A phenylalanine on a loop, next to another phenylalanine and a tryptophan on the strands, marked the binding site on the target, a single-strand binding protein from Sutterellaceae. The binder was a 94-residue minibinder. All structures and binding outcomes described here were predicted by computation, and none came from an assay.

Target sequence: MTNGNYEQIATKIVVFAEPSLNQITPTSGPNAGKETSVLNFKAFHPNYTRNDKGEFEQQDSDWFTVKMYGKKAENVARHLKEGMVLEVRGSVTDKTFTGRDGQEHSVKEINASAIALSLEQNGIKSLQFERENKQKDKSEQKSEQPRRKSRASTAVR

Starting binder: QPPSVTVTVEQEEEGGIQILNITVENKKGEKLLFKPKFRGKPLTEKDAEELAKILIKVWDEPIEKQNATMENAFTILYFHIYFFLEKKGIDPGQ

In silico complex, binder last:
Amino acid sequence: MTNGNYEQIATKIVVFAEPSLNQITPTSGPNAGKETSVLNFKAFHPNYTRNDKGEFEQQDSDWFTVKMYGKKAENVARHLKEGMVLEVRGSVTDKTFTGRDGQEHSVKEINASAIALSLEQNGIKSLQFERENKQKDKSEQKSEQPRRKSRASTAVR
Amino acid sequence: QPPSVTVTVEQEEEGGIQILNITVENKKGEKLLFKPKFRGKPLTEKDAEELAKILIKVWDEPIEKQNATMENAFTILYFHIYFFLEKKGIDPGQ
């Protein structure tokens, strides 16, 4: 008996460890036999409550391994940094593995269909992007100069 | 110049699990409370002081200067606490 669908999740996460982008060749599924990019990173959703005094109290966090496949993963990987706050949507499954201590551990894995940067987070200094209708002439860019500030290391293109 | 927050790091042990009780309190009396747990040896006093200094610096720069909400401040501090623990070789997931 199966549900026929994986459990879905949409949640805020924080990138915890340096993301990796690797190549694999799946043995089954729609990309069987094709070299495919896989983005992989550890992340968490910080849980908290407000107590009777209005104080923020940490609750147990939800920890995830986040994966994304294909060209979308390549595009996303170029922008990810530790500490970024993202909105993620995808399927979620529980995975188990044997750790170095010989004990069985459980981790939630998100197979992400969409990853978005949370614009409300602090620490975004600037965003640069090119729209298709603005790629024609480099001389047009000289008249718009952002103010110079000390840099935080963020994904800016 | 005096810091904008007071950070207290207290450590206790229960059944082989280390528990850090971390309080971050701003000048308005608002508090953020963290309680990371991990197995292994306790943090040294020097490491606990280092963590407190890191959290003060994080507060004074991105949190205070960017007028972060308390929810964003919680998320930022949470990240730095667990990042510090991982750099000390401590598995934050237990």

Each candidate carried substitutions in the binder and was compared with the template, meaning the best design so far, initially the starting binder.

With Pro62Lys and Gln66Glu in place, predicted binding was stronger than for the template. Position 62, in the first helix, lost its faint contact with target Asn122. In the following loop, Glu66 kept the packing and backbone hydrogen bond to Asn122 but dropped a bond to target Gly123. These local losses did not explain the gain, though new contacts appeared elsewhere, including binder Phe34 against target Gln58. Both substitutions were carried forward.

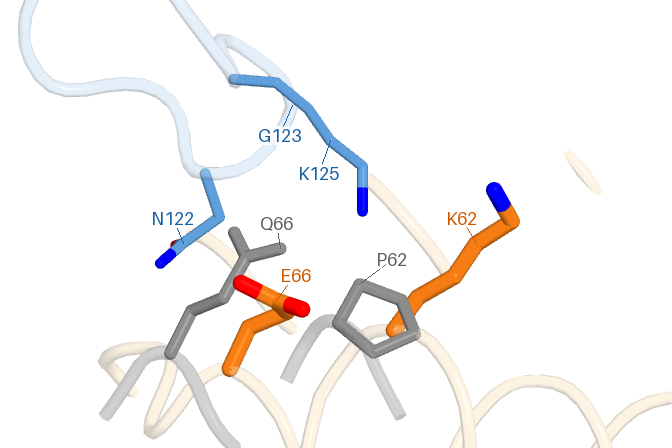
Gln66Glu and Pro62Lys near target Asn122, Gly123 and Lys125, with old side chains gray, new ones orange and target residues blue. Each close-up shows one of several predicted models, with close polar atoms joined by dashes; the text follows the consensus of the predictions, so the two can differ.

The Phe79Tyr and Gln94Phe candidate was predicted to bind about as well as the template. On the second helix, Tyr79 lay against target Phe16, Phe44 and Gly83 as phenylalanine had, and also reached Val14, suggesting that this largely nonpolar patch accepted either ring. Loop position 94 lost its contact with target His105. The template stayed.

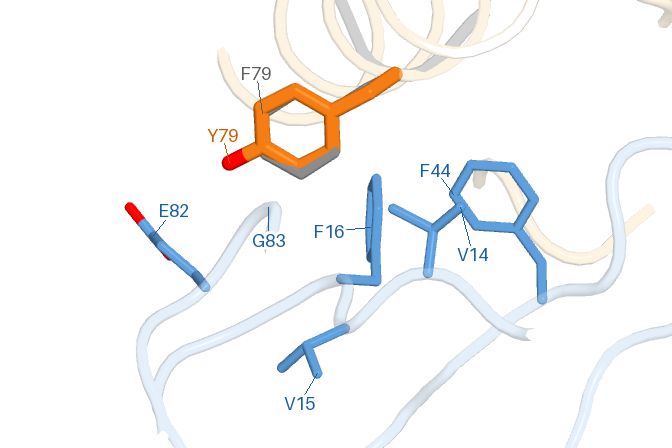
Phe79Tyr among target Val14, Phe16, Phe44 and Gly83.

Given Glu71Trp and Glu86His, the binder's hold was expected to loosen. On the second helix, Glu71 had hydrogen-bonded to target Tyr48 and touched Phe56. Tryptophan rested against target Lys12 and Tyr48 without that bond, while His86 preserved the contact with target Phe16. The added bulk may have been a poor exchange for a polar interaction.

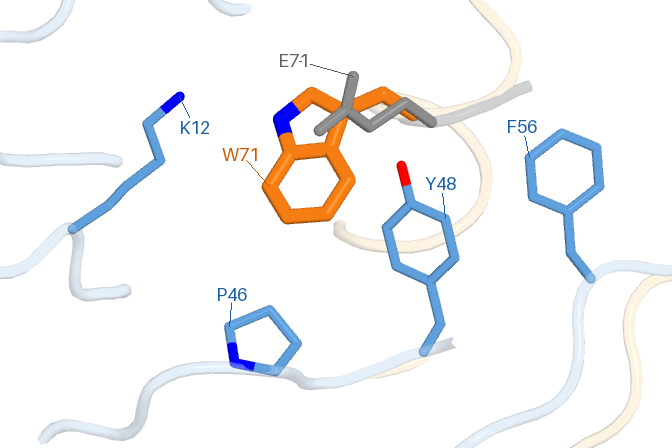
Glu71Trp beside target Lys12, Tyr48 and Phe56.

Computed against the template, Leu32Ile with Phe79Leu was negative for binding. Ile32, on the third strand, still met target Phe56, but Leu79 retained only target Phe44, losing Phe16 and Gly83. Leucine probably covered this patch less well than a broad, flat ring.

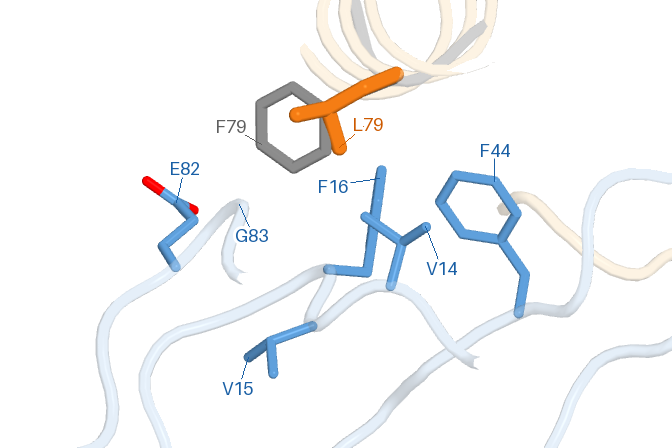
Phe79Leu among target Phe16, Phe44 and Gly83.

The affinity of the Lys35Gly and Asn72Arg candidate was estimated to be close to the template's. Loop residue 35 bonded to target Gln58 through its backbone, which glycine could also do. On the second helix, Arg72 gave up asparagine's hydrogen bonds to target Asn122 and the Glu120 backbone. New bonds elsewhere, such as binder Tyr78 to target Trp63, may have compensated. Neither substitution was kept.

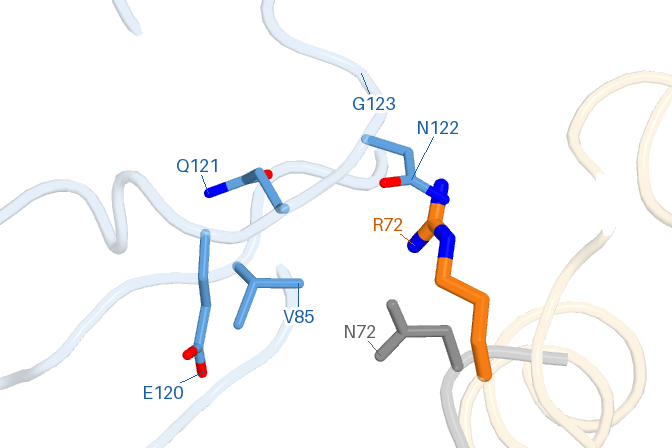
Asn72Arg near target Glu120, Asn122 and Gly123.

With Lys31Arg and Lys35Phe in place, modelled binding was about the same as for the template. Arg31 kept the third strand's backbone bond to target Phe56 and added a salt bridge to target Glu55, while Phe35 added packing against target Glu57. The extra contacts brought no evident benefit, and the template stood.

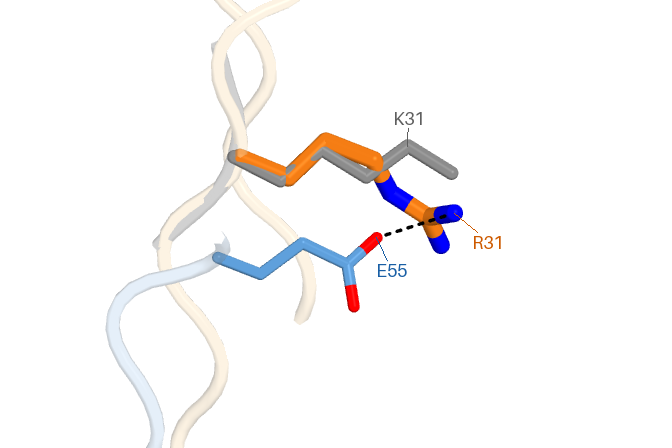
Lys31Arg beside target Glu55.

The Leu32Ala and Phe34Val candidate was predicted to bind less avidly than the template. Val34 still reached target Gln58, but Ala32 scarcely grazed target Phe56, where leucine had packed. Shrinking both strand side chains plausibly removed hydrophobic support, and binder Phe74 also lost contact with target Pro46 and Asn47.

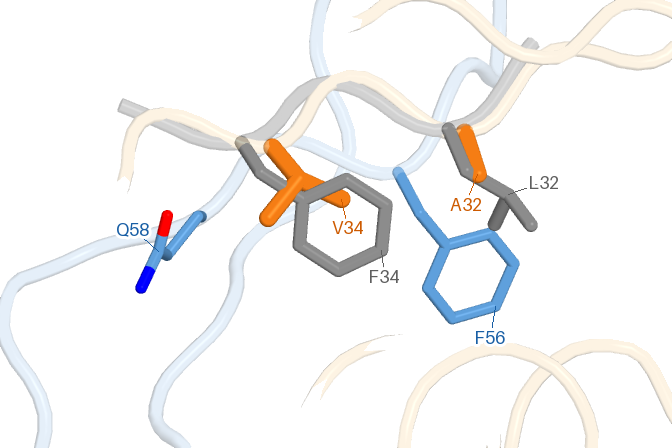
Phe34Val and Leu32Ala beside target Phe56 and Gln58.

With Leu32Glu and Phe79Glu present, the binder's hold was expected to loosen greatly. Glu32 hardly met target Phe56, and Glu79 exchanged target Phe16, Phe44 and Gly83 for Val14 alone. The backbone bond from binder Lys31 to target Phe56 also disappeared. Carboxylates are costly to strip of water, which probably made them poor partners for these aromatic surfaces.

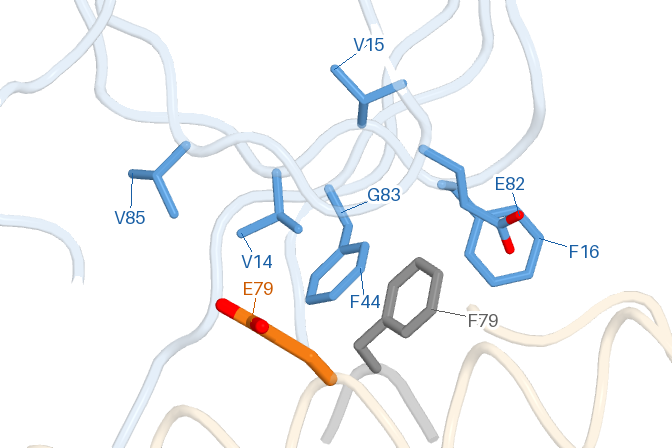
Phe79Glu among target Val14, Phe16, Phe44 and Gly83.

The computed effect of Tyr78Gln with Tyr82Ser was positive for binding relative to the template. On the second helix, Gln78 kept target Phe44 but lost Pro46, Gln58 and Ser61. Ser82 still touched target Phe16 and Trp63, without tyrosine's hydrogen bond to Gln58. The thinner contacts did not explain the improvement, and neither substitution could be credited alone. This candidate became the template.

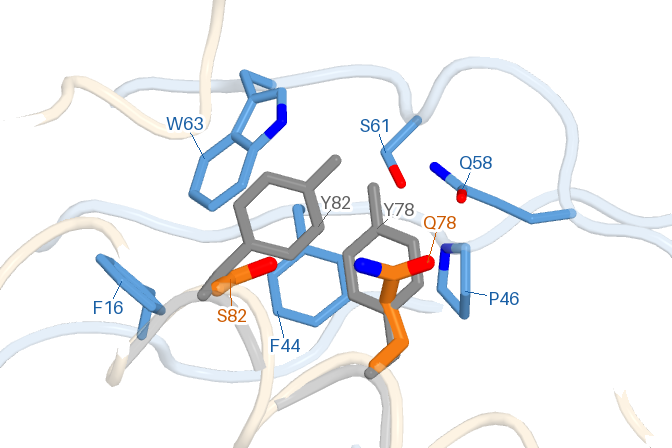
Tyr78Gln and Tyr82Ser facing target Phe16, Phe44, Gln58 and Trp63.

Affinity with Lys31His and Met70Gly was estimated to be lower than the template's. His31 preserved the backbone pairing and hydrogen-bonded to target Glu55, whereas Gly70 lost nearly all of methionine's contact with target Phe56. Glycine may have both uncovered that ring and made the second helix less stable.

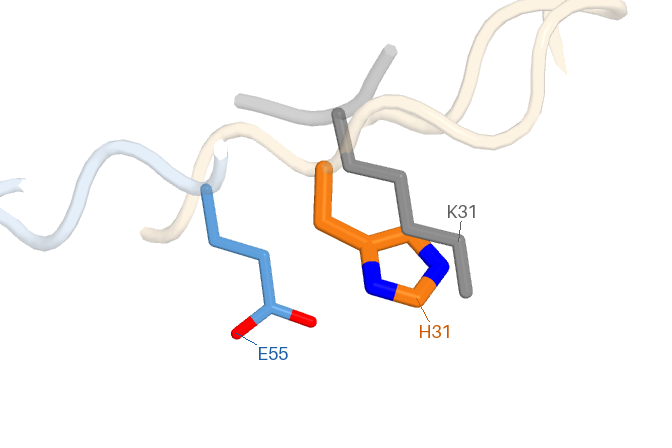
Lys31His beside target Glu55.

With Leu32Phe and Ala68Leu in place, predicted binding was weaker than for the template. Phe32 still lay against target Phe56, and Leu68, in a loop, packed on target Asn122, which alanine had only brushed. However, binder Glu66 and Asn72 lost hydrogen bonds to target Asn122 and Glu120, respectively, so the larger side chains may have disturbed the fit.

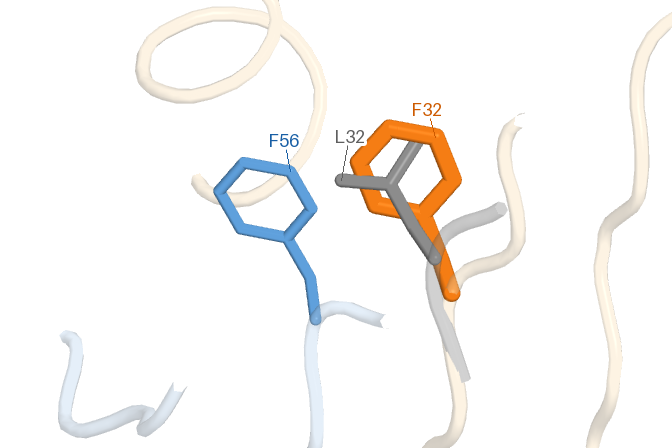
Leu32Phe beside target Phe56.

The Glu71Asp and Phe83Leu candidate was expected to bind about as well as the template. Asp71 traded contact with target Phe56 for a hydrogen bond to Tyr48. Further along the helix, Leu83 only skimmed target Phe16, as phenylalanine had. Both substitutions conserved the side chain's character, and neither was adopted.

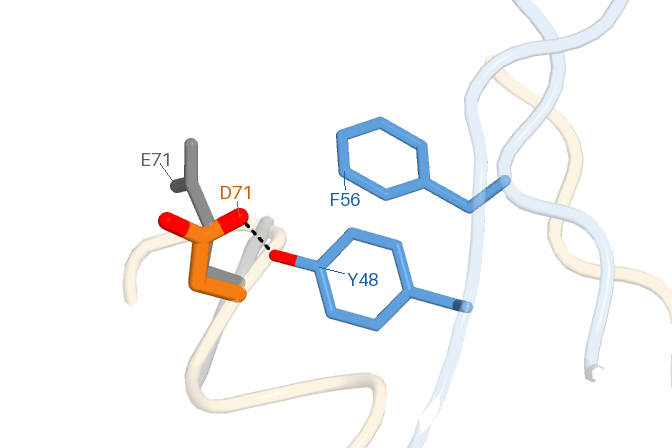
Glu71Asp near target Tyr48 and Phe56.

Given Phe79Met and Pro92Met, the binder's hold was predicted to loosen. Met79 kept target Phe44 and Gly83 and gained Val14, but lost Phe16 and Glu82. Loop residue Met92 retained proline's contacts with target Phe16 and Trp63. This again suggested a preference for a ring at 79, although losing proline's rigidity could also have mattered.

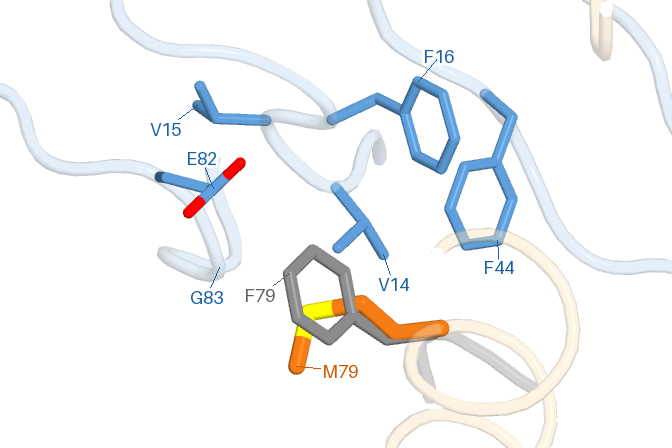
Phe79Met among target Val14, Phe16, Phe44 and Glu82.

Computed against the template, Lys31Met with Gln78Ser was flat for binding. Met31 maintained the packing on target Glu55 and the backbone bond to Phe56, and Ser78 still touched target Phe44. Apparently neither a charge at 31 nor glutamine's length at 78 was needed. The template was unchanged.

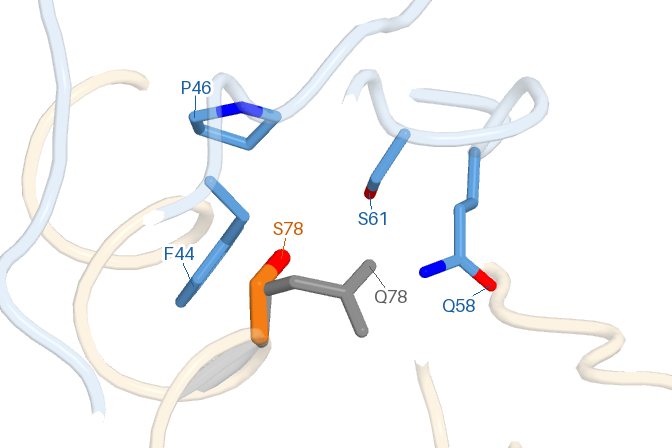
Gln78Ser near target Phe44, Pro46, Gln58 and Ser61.

The Glu66Pro and Pro92Leu candidate had a lower estimated affinity than the template. Glu66 had packed on target Asn122, bonded to it through the backbone and formed a salt bridge with target Lys125. Proline, which has neither a charge nor a backbone amide hydrogen, kept none of this. Leu92 held target Trp63 but lost Phe16, so either loop could have been responsible.

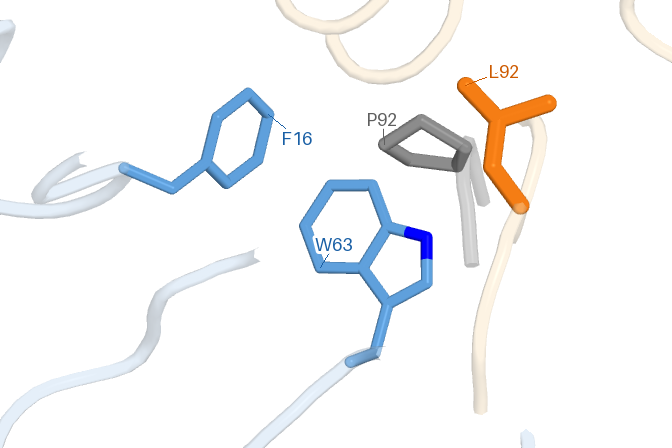
Pro92Leu beside target Phe16 and Trp63.

With Ser82Tyr and Phe83Lys in place, modelled binding was stronger than for the template. The restored Tyr82 kept serine's contacts with target Phe16 and Trp63, added Phe44 and hydrogen-bonded to Ser61. Where Phe83 had barely reached target Phe16, Lys83 packed against it, bonded to its backbone and formed a salt bridge with target Glu82. Lysine's nonpolar stem and charged tip seemed well suited to an aromatic patch with an acidic rim, though the two contributions were not separated. Both substitutions entered the template.

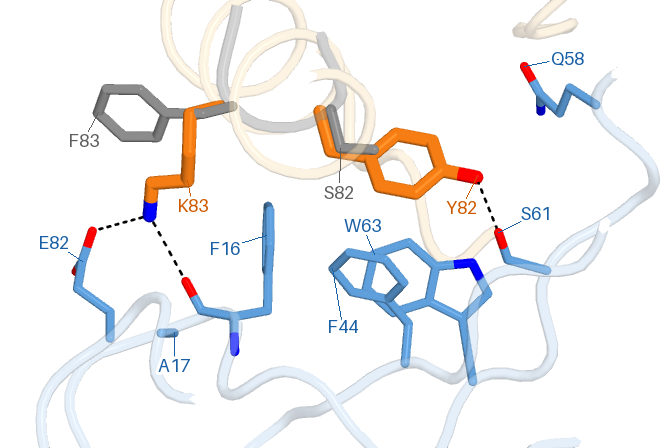
Ser82Tyr and Phe83Lys facing target Phe16, Phe44, Ser61, Trp63 and Glu82.

The Phe34Tyr and Asp91Ala candidate was predicted to bind about as avidly as the template. Tyr34 rested on target Gln58 as before. Ala91 lost the loop's salt bridge to target Lys42, perhaps offset by a new backbone bond from binder Pro92 to the same lysine. Neither substitution was retained.

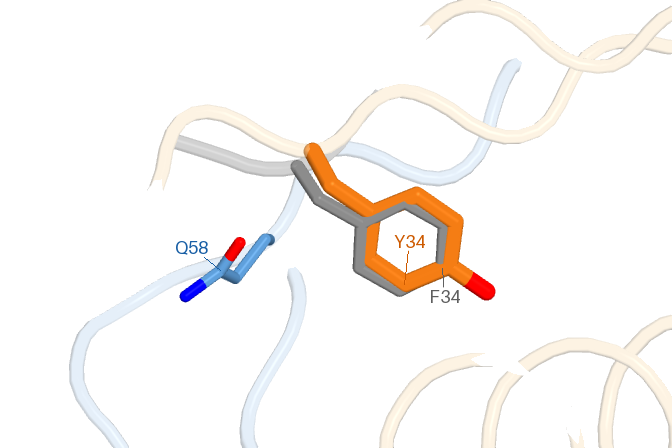
Phe34Tyr beside target Gln58.

The best design was therefore the Ser82Tyr and Phe83Lys candidate, predicted to bind far better than the start and with a confidently modelled interface. Its net substitutions were Pro62Lys, Gln66Glu, Tyr78Gln and Phe83Lys.

Final binder: QPPSVTVTVEQEEEGGIQILNITVENKKGEKLLFKPKFRGKPLTEKDAEELAKILIKVWDEKIEKENATMENAFTILQFHIYKFLEKKGIDPGQ

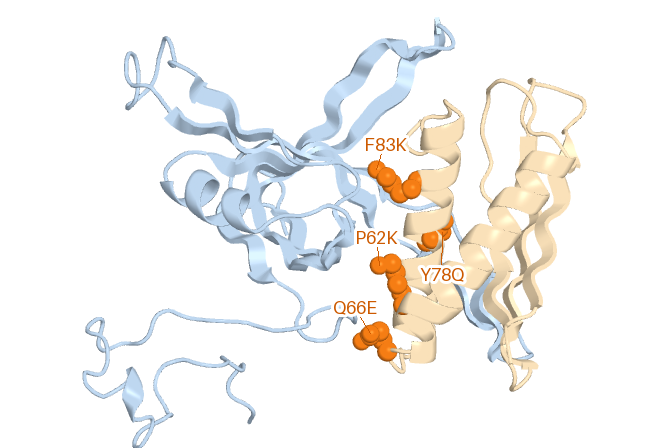
The final complex, with the target pale blue, the binder pale orange and side chains that differ from the start as orange spheres.

Because substitutions came in pairs, the preferences at single positions remained inferences. The predictions favored a helix covering the target's Phe16, Phe44 and Trp63 patch, with an aromatic ring at binder position 79, tyrosine at 82 together with lysine at 83, and a modest polar side chain at 78. They also favored a strand paired through its backbone with target Phe56 and Gln58, backed by binder Leu32 and Met70 against Phe56. Around these, the better designs had glutamate at 66 by target Asn122, an acidic residue at 71 near target Tyr48, and proline at 92 against target Phe16 and Trp63. Binder positions 31 and 35, which bonded through the backbone, tolerated varied side chains. The predictions argued against replacing Leu32, removing the ring at 79, or placing proline at 66, glycine at 70 or tryptophan at 71, and most strongly against negative charges at 32 and 79 together.